An aspartate on one strand of the target drew a cluster of antibody side chains around it in the starting model, with arginines pairing with its charge and a tyrosine offering a hydrogen bond. The target was a thiamine-binding protein domain-containing protein from an Acidimicrobiaceae bacterium, and the binder was an antibody Fv. All structures and binding effects described here were predicted by computation, not measured.

Target sequence: MLSRMRIEFTIEPWVEGGHPPYVVAAVSTAEASGLDIDLGPFGTGVEGPADELYRLVPSVLEAAMTAGAERVSLQISWVPDR

Starting heavy chain (HC) and light chain (LC): VH: EVKLEESGGGLVQPGGSMKLSCVASGFTFDHRRMNWVRQSPEKGLDWVAEIRYRSQNYVTHYAESVKGRFTISRDDSKNSVYLQMNNLRPEDTGIYYCTPIKNGILYWGQGTLVTVSA VL: DVVMTQTPLSLPVSLGDQASISCRSSQSVNPELLLLRFHWFLQKPGQSPKLLIYKASNRASGVPERFSGSGSGTDFTLKISRVEAEDLGVYFCSQSLQYPFTFGGGTKLEIK

Modelled complex:
């Protein structure tokens, strides 16, 4: 009975310690969802209800690519309920 | 409710070693970044190390002041995080907190006191 | 490293006074992202730090309305409209945007 997901996205070109415009755009879009955001130096994680994440993913991808990202890599997994 | 129980602190001489442990409950440990933060009168709050979770290959980060001397590790089957401290110095003295992070916010245990004194 | 500079270091007040604490970061790597990862903690005597304000301006659960946070860029402020005895302790600002995570030096709120 899994209803929660975690997505992790990595936006290239990656810059250690930096937040280029396409990272800012993607993170700002994800943050506006109100979901749990793991903003890390190697990528961004988002956890929440699957239906909300399914709606969020296209918006994050578009925001990143429109702002100049060259590649977005995405991993999606189910999260067991607690 | 989130519970964090640090242990393993005590008195140790300079150059000595000590291993801190923290047992966590009340949240999904397997996908939480885990941190150690220390507090002393001289330095205030001082971030020490972070270990990420399995899908991020358990990548670690260290404060420059502890690099090469301290090792953070975790055991997901025991909901535990550890800090191996070697070659301890008087400036490592302080209360060490186990601090999971969620949405960029650190959560704090009760702390365990480490005293490095000749 | 991002240096967080808190002022004042000690803030003696009478109960019922207004209090204001300032925190300034040494650099603005990205002001939109810093704001999202700038937090205030309160450490009461004998306790560990506890979240007070997250993302610069949002009160944590159970935090009274007399606490408010504000700021942008590199400058952030915490205000207490009417200090009560339970508010005493040390206030810390923090950033968790980039490694190493860093904290202000603390502001001790104490009764005159």
């Amino acid at each position: 009975m899994l209803s929660r997901m975690r997505i992790e996205f990595t936006i290239e070109p990656w810059v250690e310690g930096g937040h280029p415009p396409y990272v800012v755009a993607a993170v700002s879009t994800a943050e506006a969802s109100g979901l749990d955001i793991d903003l890390g130096p190697f990528g961004t994680g988002v956890e929440g209800p699957a239906d909300e994440l399914y709606r969020l993913v296209p918006s994050v991808l578009e925001a990143a690519m429109t702002a100049g990202a060259e590649r977005v890599s995405l991993q999606i997994s189910w999260v067991p309920d607690r | 409710e989130v519970k964090l129980e640090e242990s393993g602190g005590g008195l140790v001489q300079p150059g000595g070693s000590m291993k801190l442990s923290c047992v966590a409950s009340g949240f999904t440990f397997d996908h939480r970044r885990m941190n150690w933060v220390r507090q002393s009168p001289e330095k205030g709050l001082d971030w020490v190390a972070e270990i990420r979770y399995r899908s991020q290959n358990y990548v670690t980060h260290y404060a420059e002041s502890v690099k090469g001397r301290f090792t953070i590790s975790r055991d997901d089957s025991k909901n535990s995080v550890y800090l191996q401290m070697n070659n301890l110095r008087p400036e490592d003295t302080g209360i060490y907190y186990c601090t999971p992070i969620k949405n960029g916010i650190l959560y704090w245990g009760q702390g365990t006191l480490v005293t490095v004194s000749a | 490293d991002v240096v967080m500079t808190q002022t004042p270091l000690s803030l003696p007040v009478s109960l019922g006074d207004q209090a204001s604490i300032s925190c300034r970061s040494s650099q603005s790597v990205n002001p939109e992202l810093l704001l999202l990862r700038f937090h205030w903690f309160l450490q009461k005597p004998g306790q560990s730090p506890k979240l007070l304000i997250y993302k610069a301006s949002n009160r944590a659960s159970g935090v009274p309305e007399r606490f408010s946070g504000s700021g942008s860029g590199t400058d952030f402020t915490l205000k207490i409209s009417r200090v009560e005895a339970e508010d005493l302790g040390v206030y810390f600002c923090s950033q968790s945007l980039q490694y190493p995570f860093t904290f202000g030096g603390g502001t001790k709120l104490e009764i005159k």

Numbering runs sequentially along each chain, not by an antibody scheme. That aspartate, target D38, formed salt bridges with HC R33 and R52, while HC R32 paired with target D36. LC R37 and K55 met target E31 on a helix, and LC L33 lay against target H19, V24 and V27. Each mutant was built on the current lead, initially this starting design, and compared with it.

The sequence containing G to F at HC position 104 was predicted to bind the target more loosely. This CDR-H3 glycine had only grazed target I37, and the mutant could not be placed reliably on the target. Glycine tolerates tight spaces and unusual backbone angles, so a bulky ring may have disturbed the loop. The glycine stayed.

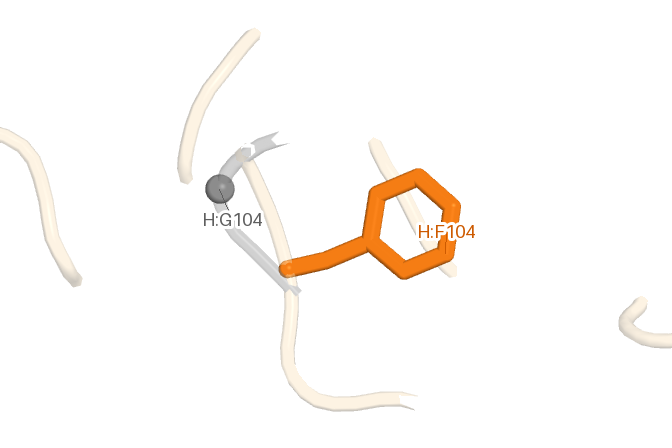
G to F at HC position 104, overlaid on the earlier pose, with the old side chain gray, the new one orange and no target residue (blue in other close-ups) near enough to draw. These views use one predicted model apiece and draw its polar contacts as dashes; the description keeps to bonds found in a majority of the models.

Against the target, the mutant with R to L at HC position 33 performed on par with the current lead in the predictions. In CDR-H1, the arginine had rested against target D38 and formed a salt bridge with it, whereas leucine hardly reached it. That bridge seemed dispensable here, perhaps because HC R52 also served D38. The lead was unchanged.

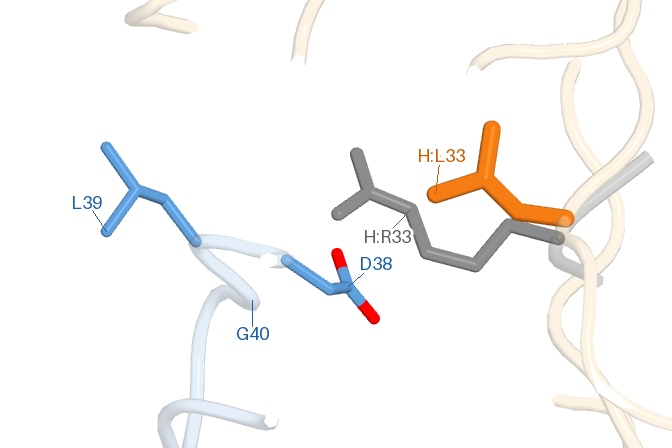
R to L at HC position 33, beside target D38, L39 and G40.

With K to N at LC position 55, computed affinity seemed lower than that of the current lead. The CDR-L2 lysine had formed a salt bridge with target E31, and the mutant had no dependable pose. Asparagine is shorter and neutral, so it probably could not stand in as the glutamate's partner. The lysine was retained.

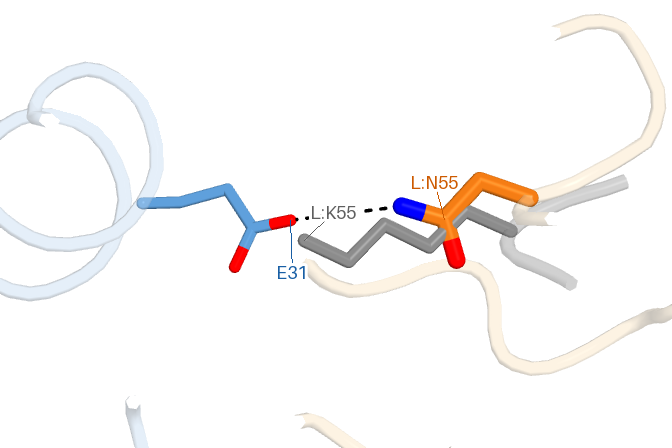
K to N at LC position 55, near target E31.

Following replacement of N with S at HC position 103, the modelled complex was more stable. The CDR-H3 asparagine had hydrogen-bonded to the backbone of target I37, and through its own backbone to D36. Serine kept both interactions and also bonded to the L35 backbone, suggesting that a small hydroxyl suited this strand edge. Elsewhere, HC Q56 gained a hydrogen bond to target D38, while HC R32 lost its bridge to D36. This mutant became the current lead.

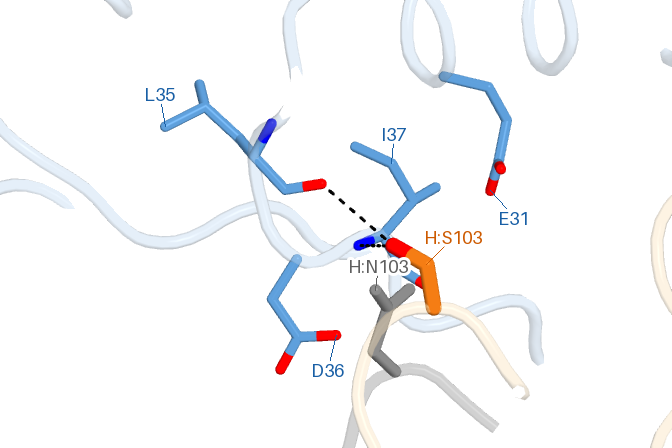
N to S at HC position 103, among target E31, L35, D36 and I37.

A mutant combining Y to R at HC position 53, I to S at HC position 101 and K to R at HC position 102 was expected to bind more strongly than the current lead. By then, the CDR-H2 tyrosine lay against target E47 and hydrogen-bonded to it. Arginine formed salt bridges with D36, D38 and E47, despite approaching the positive target R6. In CDR-H3, S101 gave up a marginal touch on target D36, and R102 kept the lysine's contacts with D36 and the G34 backbone. HC S55 also came to rest on target V79, and HC R52 lost its D38 bridge. A positive charge amid acids was a plausible explanation, but this mutant could not apportion credit. All three replacements were carried forward.

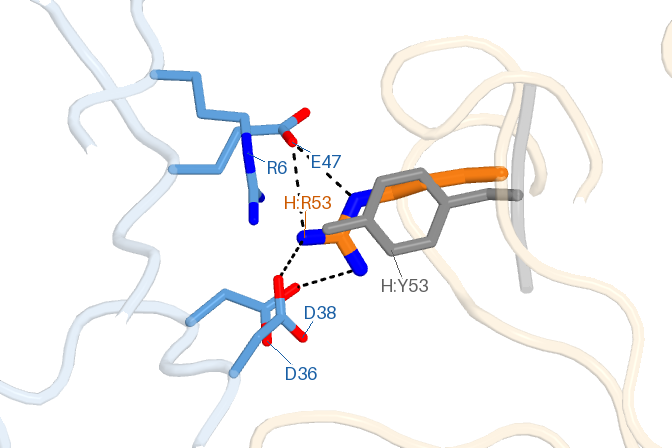
Y to R at HC position 53, surrounded by target R6, D36, D38 and E47.

The sequence containing N to I at LC position 30 bound more loosely in the model and was set aside. The CDR-L1 asparagine had lain against target H19, while isoleucine made no lasting contact. A branched, nonpolar side chain apparently suited this spot beside the histidine less well.

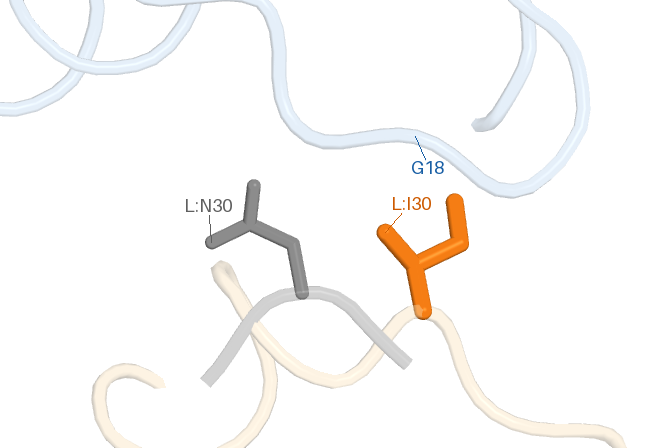
N to I at LC position 30, near target G18, with the earlier binder overlaid on the new pose.

The mutant with R to M at HC position 53, L to I at LC position 33 and L to T at LC position 97 was predicted to perform far worse than the current lead. Methionine lost the arginine's salt bridges and only brushed target E47. LC I33 preserved the contacts with target H19 and V27, and T97 in CDR-L3 dropped a faint one with L39. The missing charge was the likeliest cause, although it was not isolated. None was kept.

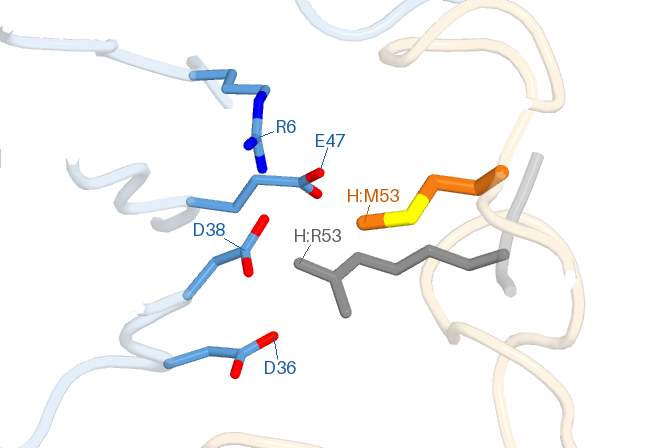
R to M at HC position 53, with target R6, D36, D38 and E47.

Predicted affinity appeared far lower with E to M at LC position 32. The CDR-L1 glutamate had rested on target V24, so a nonpolar side chain might have seemed a natural match, yet no credible pose emerged. The contacts did not explain this result, and the glutamate remained.

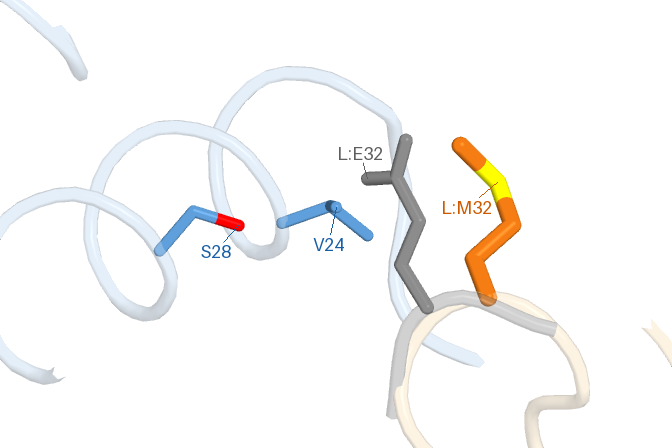
E to M at LC position 32, beside target V24 and S28.

After replacement of L with Q at LC position 33, the computed complex was much less stable. The CDR-L1 leucine had covered target H19 and V27, and the mutant's position on the target was uncertain. A polar amide probably paid a price for shedding water against this largely nonpolar patch. The leucine stayed.

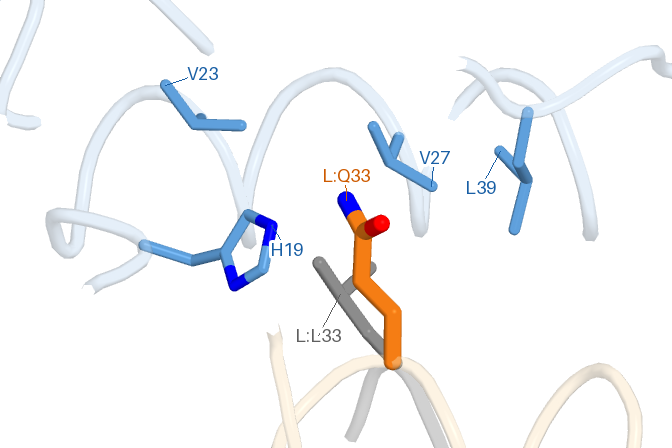
L to Q at LC position 33, overlaid on the earlier pose near target H19, V23, V27 and L39.

The mutant with S to V at HC position 55 was expected to show much weaker binding than the current lead. The CDR-H2 serine had hydrogen-bonded to target E47 while touching V79, and the mutant found no reliable pose. Valine might have suited V79, but it had no hydroxyl for the glutamate and added bulk. It was not adopted.

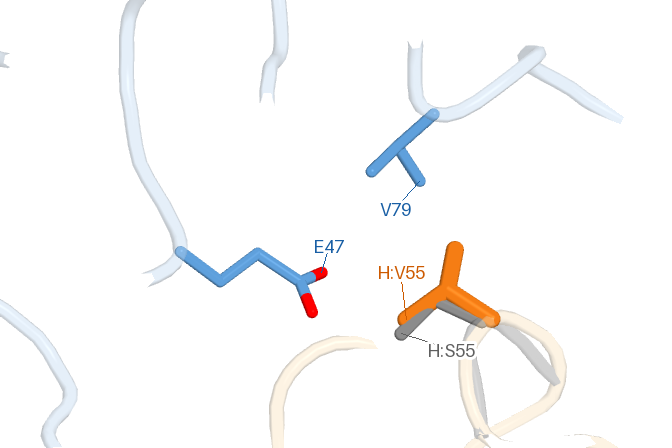
S to V at HC position 55, overlaid on the earlier pose by target E47 and V79.

The sequence containing R to E at HC position 33, R to N at HC position 54 and S to G at HC position 55 was predicted to bind far more loosely. The original residues had engaged target D38, the P80 backbone and E47, respectively, and the mutant could not be positioned with confidence. An acid facing D38 could have been repulsive, but the lost hydrogen-bond donors in CDR-H2 could also have mattered. The lead stood.

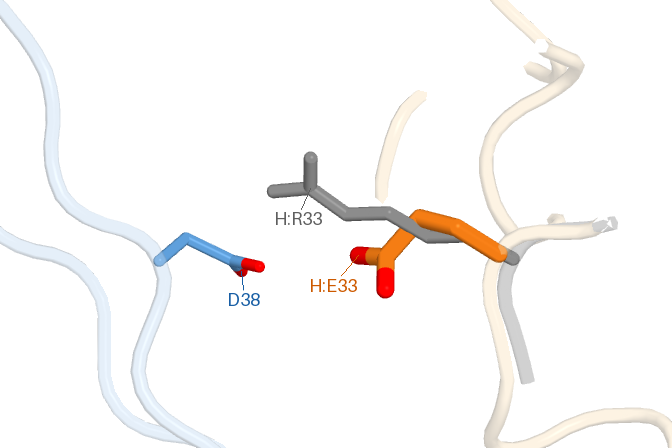
R to E at HC position 33, overlaid on the earlier pose next to target D38.

Against the target, R to L at HC position 33, S to A at HC position 55 and L to H at LC position 33 together fared far worse in the calculations. No trustworthy pose remained. The HC leucine had been tolerated in an earlier background, so suspicion fell more on losing the hydroxyl facing target E47 or putting a polar ring against V27. Neither was isolated, and the combination was dropped.

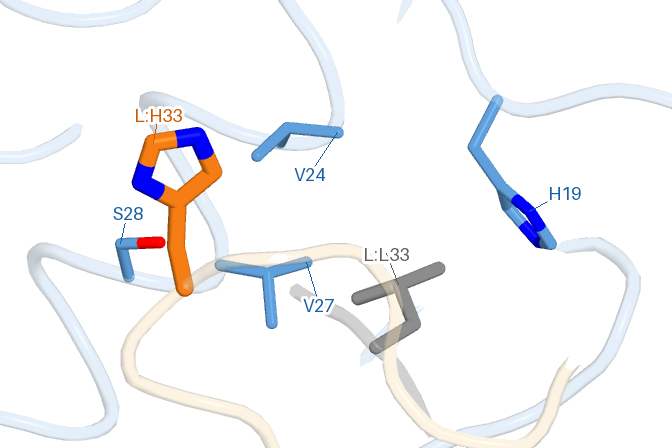
L to H at LC position 33, overlaid on the earlier pose among target H19, V24, V27 and S28.

With D to G at HC position 30, Q to R at HC position 56 and R to L at HC position 102, modelled affinity seemed far lower. Glycine gave up a CDR-H1 salt bridge to target R82. R56 formed bridges with target E8 and D38 but sat against the like-charged R6. L102 still touched target D36 but lost the bond to the G34 backbone. HC R52 regained its D38 bridge, while backbone-mediated bonds between HC R54 and target P80, and between HC S103 and target D36, disappeared. The new salt bridges apparently did not offset the losses, and the lead was retained.

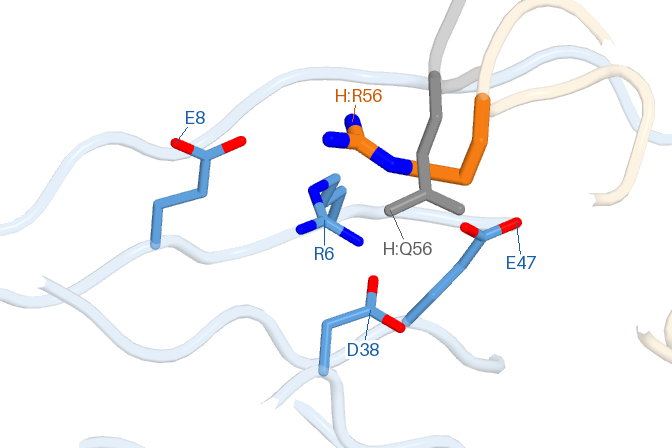
Q to R at HC position 56, near target R6, E8, D38 and E47.

Following replacement of S with T at HC position 103, the predicted complex was far less stable. Serine had bonded to target L35, D36 and I37, whereas the mutant had no convincing pose. Threonine keeps the hydroxyl, so its extra methyl may have crowded the strand or strained the loop. The larger asparagine had been accommodated, pointing to branching beside the backbone more than size alone. Serine stayed.

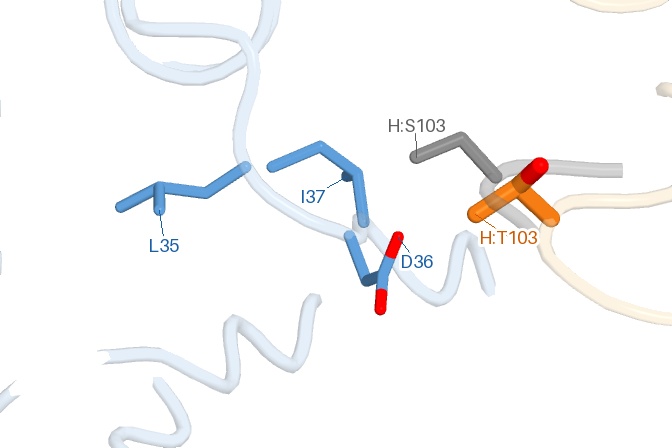
S to T at HC position 103, alongside target L35, D36 and I37.

The mutant with R to M at HC position 102 was expected to bind much more weakly and was not kept. Methionine settled against target L35, abandoning the arginine's contacts with D36 and the G34 backbone. HC S103 also lost its bonds to target L35 and D36, and HC Q56 left target R6. A long, positive donor here, whether lysine or arginine, probably helped hold CDR-H3 against the strand.

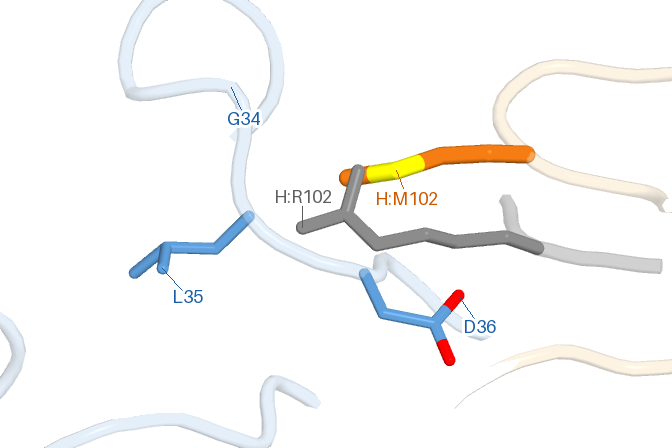
R to M at HC position 102, by target G34, L35 and D36.

The sequence containing R to T at HC position 54, S to D at HC position 103 and K to Q at LC position 55 was computed to bind far more loosely. The replaced residues had held the target's P80 backbone, its L35 to I37 stretch and E31, and no dependable pose survived. Removing positive charges and adding an acid plausibly worked against this acidic surface, though no single replacement could be blamed. All were discarded.

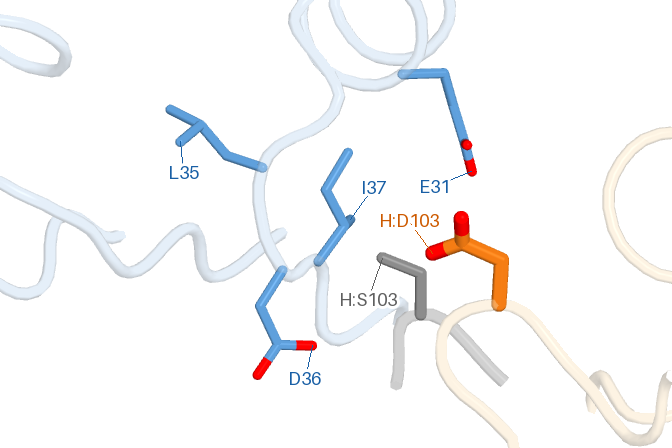
S to D at HC position 103, with target E31, L35, D36 and I37.

Against the target, the mutant with R to K at HC position 33 was predicted to outperform the current lead. Lysine kept the salt bridge to target D38 without the arginine's close packing against it. Since leucine had earlier matched arginine, the arginine's bulk may have offset the value of its charge, which lysine supplied in a slimmer form. This mutant became the current lead.

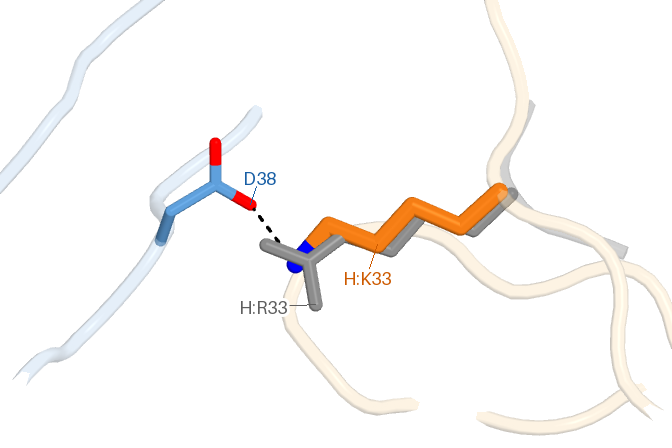
R to K at HC position 33, facing target D38.

With R to Y at HC position 53, which restored the starting residue, predicted affinity appeared far lower. Tyrosine hydrogen-bonded to target D36 and E47 and still lay against E47, but the arginine's salt bridges were gone. New bridges from HC K33 to target D36 and from HC R52 to target D38 did not compensate. This single replacement showed the arginine's importance in this background, probably through its charge, and the arginine was kept.

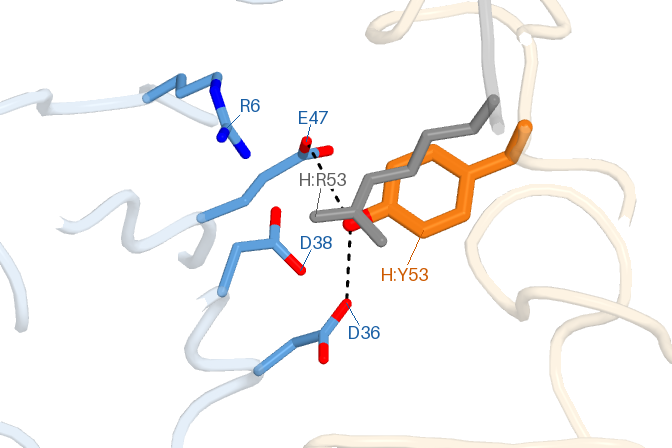
R to Y at HC position 53, amid target R6, D36, D38 and E47.

The best design overall carried HC K33, R53, S101, R102 and S103 with an unchanged LC. It was predicted to bind far better than the starting design, with moderate confidence in the modelled interface.

Final sequences: VH: EVKLEESGGGLVQPGGSMKLSCVASGFTFDHRKMNWVRQSPEKGLDWVAEIRRRSQNYVTHYAESVKGRFTISRDDSKNSVYLQMNNLRPEDTGIYYCTPSRSGILYWGQGTLVTVSA VL: DVVMTQTPLSLPVSLGDQASISCRSSQSVNPELLLLRFHWFLQKPGQSPKLLIYKASNRASGVPERFSGSGSGTDFTLKISRVEAEDLGVYFCSQSLQYPFTFGGGTKLEIK

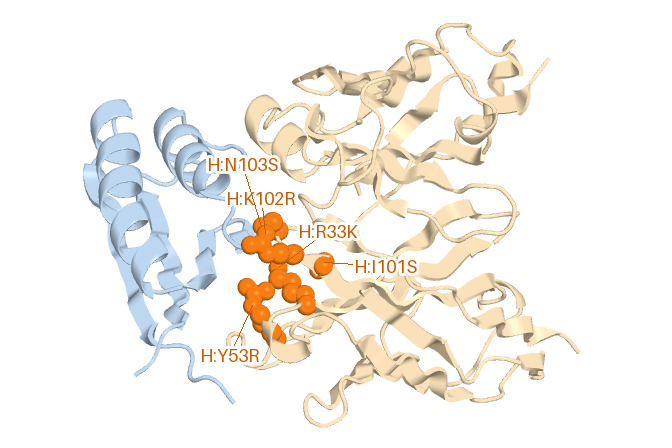
The whole final complex, with the target pale blue, the binder pale orange and the side chains that differ from the start as orange spheres.

The predictions favored a binder that met the target's acidic strands with well-placed positive charges: arginine at HC position 53 among D36, D38 and E47, and lysine at HC position 33 beside D38. In CDR-H3, they favored a long, positive donor at 102 for the target's G34 backbone, serine at 103 for the L35 and I37 backbone, and glycine over a bulky ring at 104. HC S55 supplied a small hydroxyl for target E47. Around the target's helix and neighboring loop, the preferred LC residues were K55 for E31, alongside the untested R37, nonpolar L33 for V27 and H19, and polar N30 for H19, with E32 left in place.

The predictions argued against neutralizing HC position 53 or 102 or LC position 55, putting branched side chains at HC position 55 or 103, and making LC position 33 polar. Added acids facing the acidic strand also looked unpromising, although they were tested only in combinations. Extra salt bridges were no guarantee of improvement, and the favored designs preserved the hydrogen bonds along the target's backbone.